User: The target is RecX, a regulatory protein from a gammaproteobacterium.

Target sequence: MDNEEFKLIYNKALDLISRREHSKYELFLKVKRKFPDRTKVIDNALTKLEEHGLINDRRFAEMYVMHRANKGFGPKKIEMELQNKKISSLIISEIINDFEGWNEAIKKSYKKKFGEKNLSEVGAILKAKRFLYQRGFNELQIQSVLGDA

Starting binder sequence: EDDEYEELAQRAMIGRIRDVLLRIFEQDAKYDREAYEELKSILDRYRNGQISPEEFIRELRDFLDRHGEKLSEEVQEIIRFLIGVLRRSIRQ

Structure prediction before any mutation:
């Protein structure tokens, strides 16, 4: 098709990924903002980058999980965020289930909010459970830091 | 967003760009063995720590100036992309 238009779009995509990793969907949206009504050309350019391995949704999702878990977020919240970035449900499920850092993530989240304090009062424990649920952790993970009591 | 993950991603991307660049050049209809070996030498010396990032950028620019019209547009675009990634890593 238009070789000059393809070059402009391809170079825009390269500029964006030179700054950080992107999912294919996120990159598509950013490029489409500059080049509206060029969906086919954008798809072709991104497919070429994907074939080169310069973008890769699994790689993006793996790094995203590591980054978000290190900030103290749990699997349910991260799963939702990856869904919004149009990462396939298969990739999300495999990465979330294979990730071994959830215990460290919840400990970081707890320590960041409550410090080294051991909570024994019922009201404080309930407040902590609510906070950790909102961070995206499940009941078993929350019990690992607050106990069964 | 977080600078520590950006730094890790930048280092990994430089390695990927090296591999892509050499593969594309080798498969190019405009393949020139001497230009290919020259580029590979530049990339290898950086990978081995023999030249600084600033020297690497300078050598890549000199390479583009000497061989530009003999290179396919994609090879040239990927070299410019590599320079862009390197410039951002230096400002770290």
């Amino acid at each position: 098709m238009d070789n000059e238009e393809f070059k402009l779009i391809y170079n825009k995509a390269l500029d964006l990924i030179s700054r950080r990793e992107h999912s294919k969907y996120e990159l598509f949206l950013k490029v489409k903002r500059k080049f509206p009504d060029r969906t086919k050309v954008i798809d072709n350019a991104l497919t070429k980058l994907e074939e080169h391995g310069l973008i890769n949704d699994r790689r993006f999702a793996e790094m995203y999980v590591m980054h978000r878990a290190n900030k103290g977020f749990g699997p349910k919240k991260i799963e939702m965020e990856l869904q919004n970035k149009k990462i396939s449900s298969l990739i999300i499920s495999e990465i979330i289930n294979d990730f071994e850092g959830w215990n460290e993530a919840i400990k970081k989240s707890y320590k960041k909010k409550f410090g080294e304090k051991n909570l024994s009062e019922v009201g404080a424990i309930l407040k902590a459970k609510r906070f950790l649920y909102q961070r995206g952790f499940n009941e078993l993970q929350i019990q690992s830091v607050l106990g069964d009591a | 967003e977080d600078d520590e993950y950006e730094e890790l991603a930048q280092r990994a991307m430089i390695g990927r760009i090296r591999d892509v660049l050499l593969r594309i050049f080798e498969q190019d209809a405009k393949y020139d063995r001497e230009a290919y070996e020259e580029l590979k030498s530049i990339l290898d010396r950086y990978r081995n720590g023999q030249i600084s990032p600033e020297e690497f950028i300078r050598e890549l620019r000199d390479f583009l100036d000497r061989h530009g019209e003999k290179l396919s547009e994609e090879v040239q675009e990927i070299i410019r992309f590599l320079i862009g990634v390197l410039r951002r890593s230096i400002r770290q």

Where is the site?

Advisor: The binder's first and fourth helices face a mostly helical target surface, where L14, I17, H52 and L54 offer packing amid charged residues such as D15, E21 and K48. All structures and binding changes here are computed predictions, not observations.

User: Binder M13 grazes target E21, L54 and R59, while binder S89 has no lasting contact. Is this binder improved by M13L with S89L?

Advisor: It appears so in the predictions, and this mutant becomes the current lead. Binder L13 brushes target I17 and S18, and binder L89 makes no lasting contact. Leucine may fit better or stabilize the helices, but these light contacts explain little.

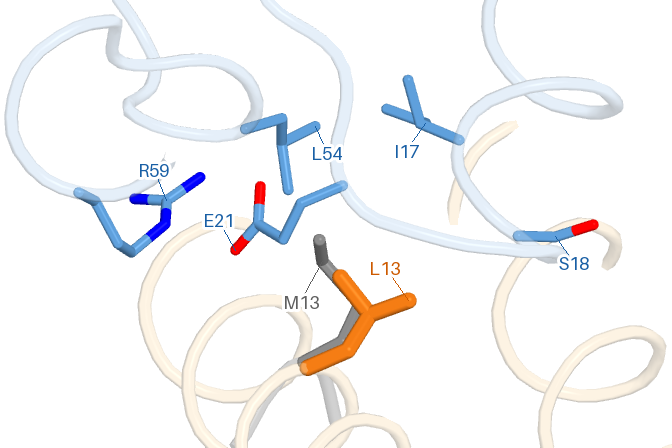
Binder M13L near target I17, S18, E21, L54 and R59, with the old side chain gray, the new one orange and target residues blue. Dashes in these pictures mark polar contacts in a single prediction; only those that persist from model to model count as bonds in the text.

User: Binder A9 lightly touches target M63. Binder E74 hydrogen-bonds to target Y10 and H52 and forms a salt bridge with K48. Is A9I with E74Q predicted to improve on the current lead?

Advisor: No, it is a large predicted step backward, with no reliable bound structure. Glutamine can hydrogen-bond but lacks the charge for a salt bridge. The bulkier isoleucine could also contribute.

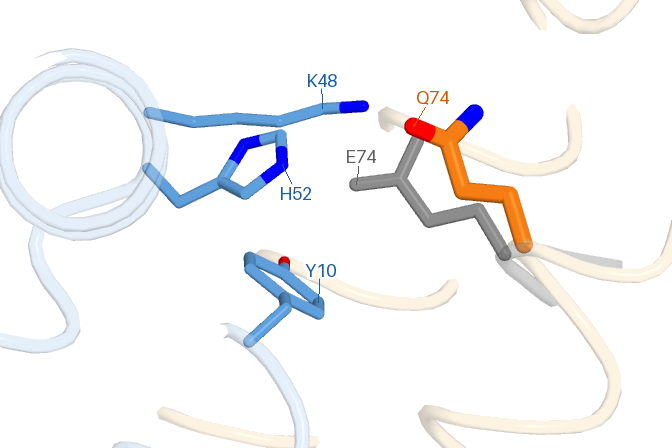
Binder E74Q overlaid on the lead's pose, near target Y10, K48 and H52.

User: Binder R88 pairs with target D15, hydrogen-bonds to S18 and rests against R19, despite their like charges. Which way does binding move with R88G plus E74K, at the partner of target K48?

Advisor: Sharply downward in the predictions, without a dependable pose. Lysine would probably repel target K48, while glycine removes the arginine's contacts and can loosen a helix.

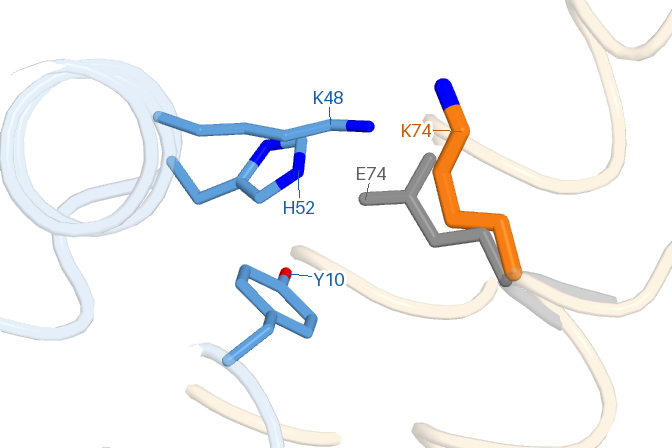
Binder E74K overlaid on the lead's pose, near target Y10, K48 and H52.

User: Binder V20 sits against target H52 and L54, and binder I24 against H52. How do V20M and I24H affect recognition?

Advisor: Predicted recognition suffers badly, and the binder's placement becomes uncertain. This patch may need compact, branched hydrocarbons, whereas methionine is longer and histidine more polar.

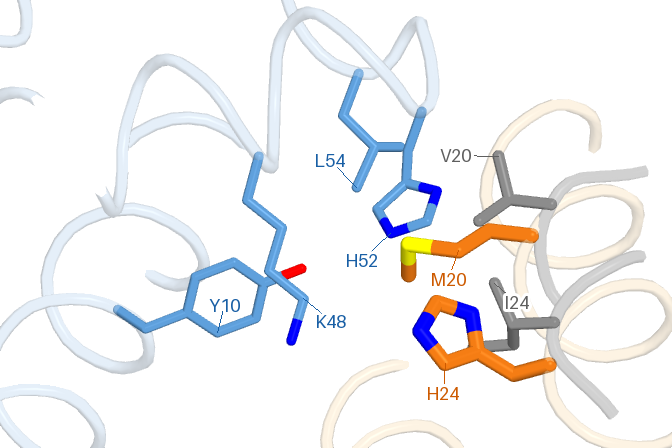
Binder V20M and I24H near target Y10, K48, H52 and L54.

User: Binder R16 forms a salt bridge with target E21 and lies against the similarly charged R59. Is binding preserved, improved or reduced by R16Y with I24H, again beside target H52?

Advisor: Predicted binding is greatly reduced, with no trustworthy pose. Tyrosine cannot replace the charge pair, although I24H, shared with the previous mutant, might alone be responsible.

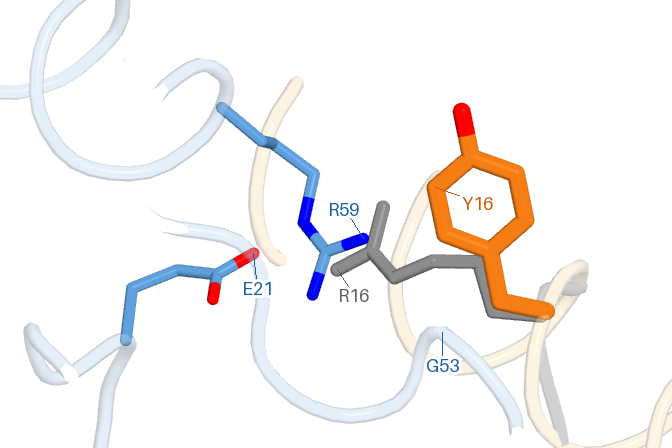
Binder R16Y overlaid on the lead's pose, near target E21, G53 and R59.

User: Binder E77 rests on target N11. Suppose someone swapped in E77D, along with E74F at the residue bonded to target Y10, K48 and H52. Would that be an upgrade?

Advisor: No, a major predicted downgrade. Binder F74 packs against those same residues, while the shorter D77 only skims target K7, Y10, N11 and L14. Binder V20 and F81 also lose their packing on target L54. Aromatic bulk seems a poor substitute for the acid, though E77D may share the cost.

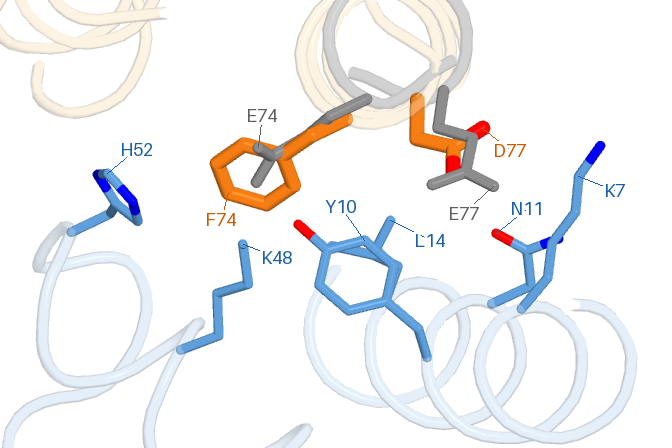
Binder E74F and E77D near target K7, Y10, N11, L14, K48 and H52.

User: Is the binder improved by R16K and E77R, which replace the partners of target E21 and N11 respectively?

Advisor: It appears not; predicted binding worsens greatly, and no convincing pose emerges. Lysine keeps the charge but may lack arginine's reach, and binder R77 could bring positive charge too near target K7.

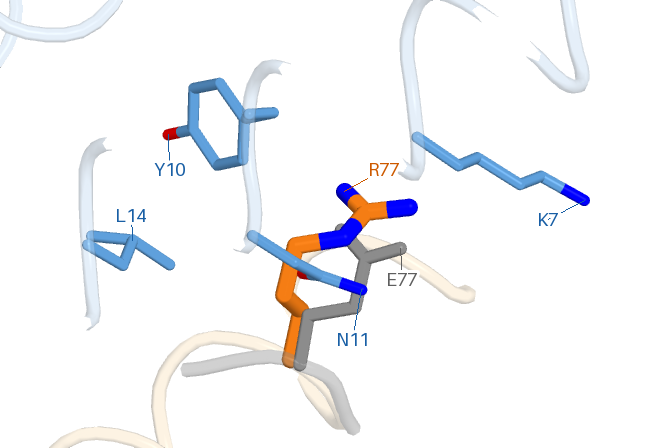
Binder E77R near target K7, Y10, N11 and L14.

User: Neither binder E1, in the terminal loop, nor E6 holds a steady target contact. Would E1W with E6K beat the current lead?

Advisor: No, they are predicted to be roughly equal, so the lead stays. Binder W1 settles against target M63, Y64 and H67, while binder K6 finds no steady partner. Packing from a flexible chain end may be worth little.

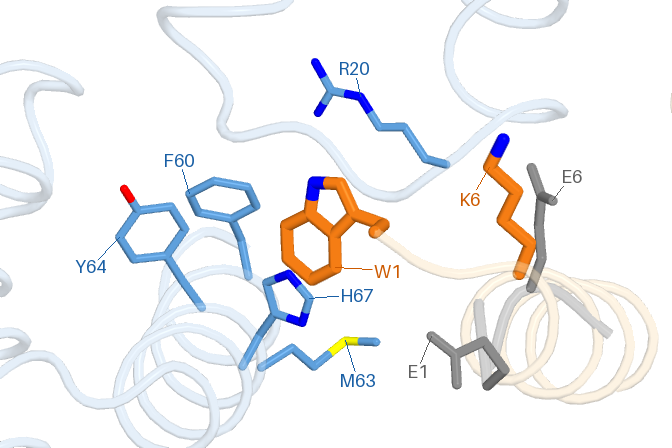
Binder E1W and E6K near target R20, F60, M63, Y64 and H67, with the old binder overlaid on the new pose.

User: Binder R23 hydrogen-bonds to the backbone of target H52, and binder F81 covers target L14, I17, S18 and L54. Which direction does binding take with R23F and F81M?

Advisor: Steeply downward, as modelled. Binder F23 has no stable contact, and binder M81 keeps only target I17 and S18, though binder L13 now packs on S18. Methionine may cover this patch less well, but R23F could also matter.

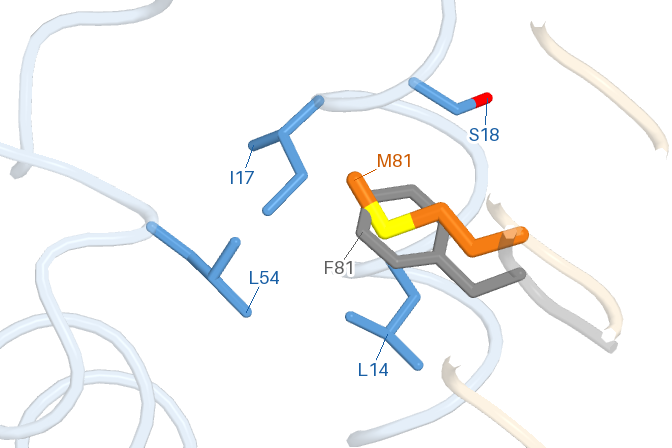
Binder F81M near target L14, I17, S18 and L54.

User: Binder Y5 lies on target M63 and H67. What happens to recognition with Y5M plus F81N, at the ring over target L14 and I17?

Advisor: Predicted recognition looks essentially the same, and the lead is kept. The pose shifts: binder M5 just grazes target H67, and binder N81 meets target Y10 and L14. Binder E6 gains packing on target R19, and binder Q10 gains packing and a backbone hydrogen bond with target S18. Binder D2, V20 and E74 lose their links to target K71, L54 and Y10 respectively. The new arrangement may compensate for the missing rings.

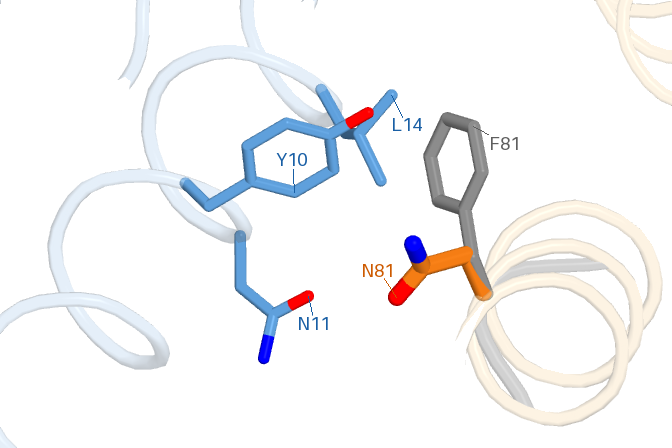
Binder F81N near target Y10, N11 and L14, with the old binder overlaid on the new pose.

User: Is binding preserved, improved or reduced by I24A and E74M, which both alter contacts with target H52?

Advisor: Heavily reduced in the predictions, with no credible pose. Alanine probably leaves a gap beside target H52, and methionine cannot form the salt bridge to target K48.

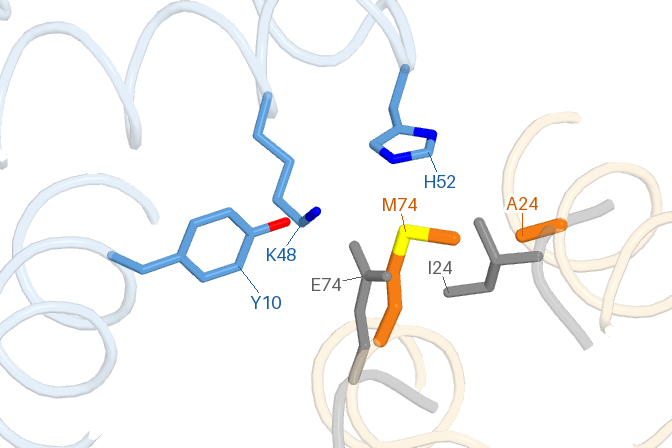
Binder E74M and I24A near target Y10, K48 and H52.

User: Binder L13 brushes target I17 and S18, and binder V20 packs against target H52 and L54. Would L13I with V20N be an upgrade?

Advisor: No, a severe predicted downgrade that leaves the pose unresolved. Polar asparagine likely suits target L54 poorly, and isoleucine is less favorable in a helix than leucine.

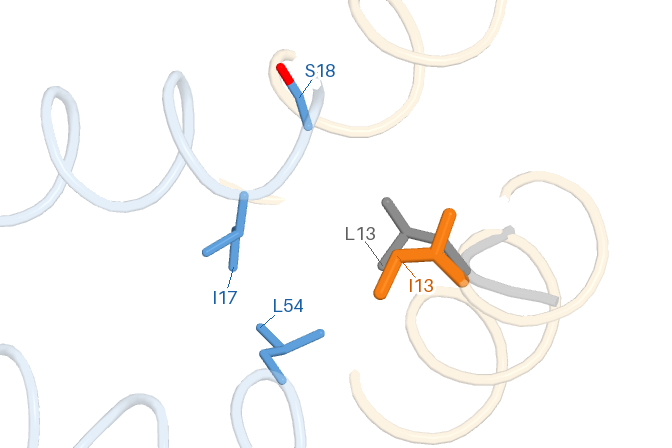
Binder L13I overlaid on the lead's pose, near target I17, S18 and L54.

User: Binder I78 rests on target L14, and binder R23 bonds to target H52's backbone. Is the binder improved by R23Q with I78M?

Advisor: It appears so in the predictions, and this mutant becomes the current lead. Binder Q23 has no steady contact, and binder M78 only skims target Y10 and L54. Binder Y5 and A9 gain packing on target R20, and binder E6 on target R19. Meanwhile binder E74 loses its hydrogen bonds to target Y10 and H52, and binder F81 its packing on target L54. The gain may come from the first helix seating better, though neither mutation can be credited alone.

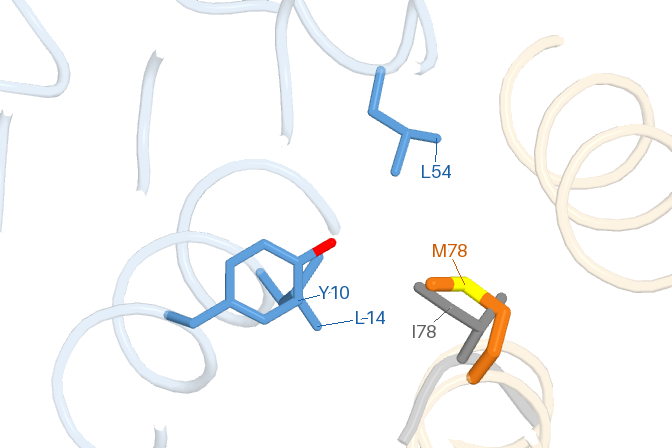
Binder I78M near target Y10, L14 and L54.

User: Binder P53, in the third helix, has no regular target contact, and binder V85 sits on target S18. Does P53S with V85T surpass the current lead?

Advisor: No, it is predicted to fall far behind. Binder S53 makes no regular contact, and binder T85 scarcely reaches target S18. Binder E74 regains its bond to target H52, and binder M78 and F81 pack on target L54, but the first helix's recent packing on target R19 and R20 disappears. That loss may be the cause, whichever mutation triggers it.

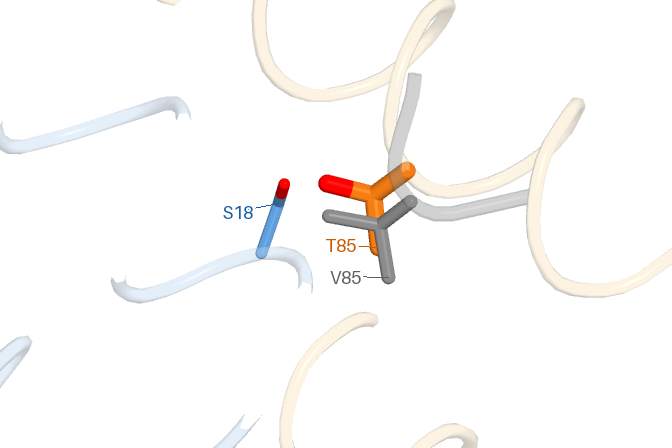
Binder V85T near target S18.

User: Binder R61 has no persistent target contact, while binder F81 covers target L14, I17 and S18. Which way does binding go with R61K and F81G?

Advisor: Far downward in the predictions. Binder K61 makes no persistent contact, and binder G81 only grazes target N11 and L14. Binder L13 and E73 gain packing on target I17 and K7 respectively, but binder Q10 loses its bond to target R19's backbone, and binder V20 its packing on target L54. Glycine likely leaves a hollow and weakens the helix.

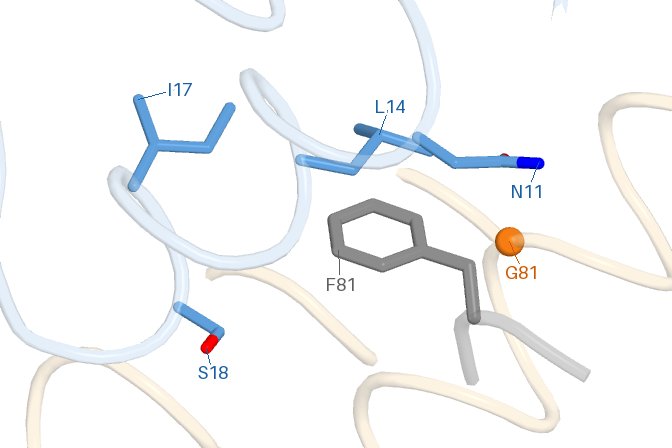
Binder F81G near target N11, L14, I17 and S18.

User: Which design is best overall, and what does this target want?

Advisor: The best carries M13L, S89L, R23Q and I78M. It is predicted to bind far better than the start, with a confidently modelled interface.

Final sequence: EDDEYEELAQRALIGRIRDVLLQIFEQDAKYDREAYEELKSILDRYRNGQISPEEFIRELRDFLDRHGEKLSEEVQEMIRFLIGVLRRLIRQ

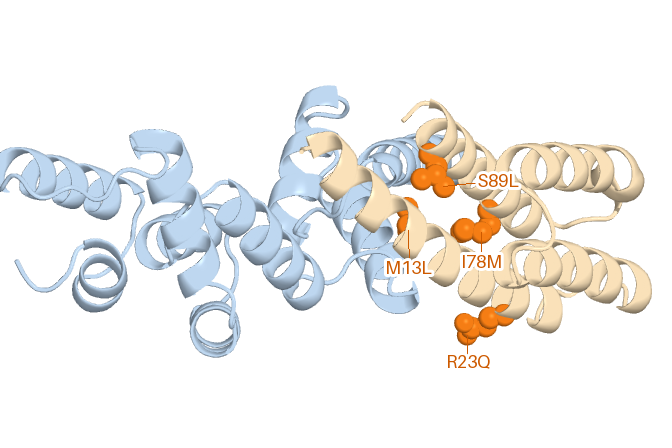
The final complex, with the target pale blue, the binder pale orange and side chains changed from the start as orange spheres.

Mutations came in pairs, so conclusions about single positions are inferences. The predictions favor complementary charges: binder E74 against target K48, R16 against target E21, and R88 against target D15. The salt bridge at binder E74 seems more important than its hydrogen bonds, which the best design lacks.

They also favor compact hydrophobic side chains at binder V20 and I24 over target H52 and L54, and at binder V85 on target S18. Binder F81 suits target L14 and I17, although a mutant with asparagine there holds level in a shifted pose. Close seating of the first helix against target R19, R20 and M63 also looks helpful.

The predictions argue against removing or reversing those charges, making the small hydrophobic contacts polar, or putting glycine in the fourth helix.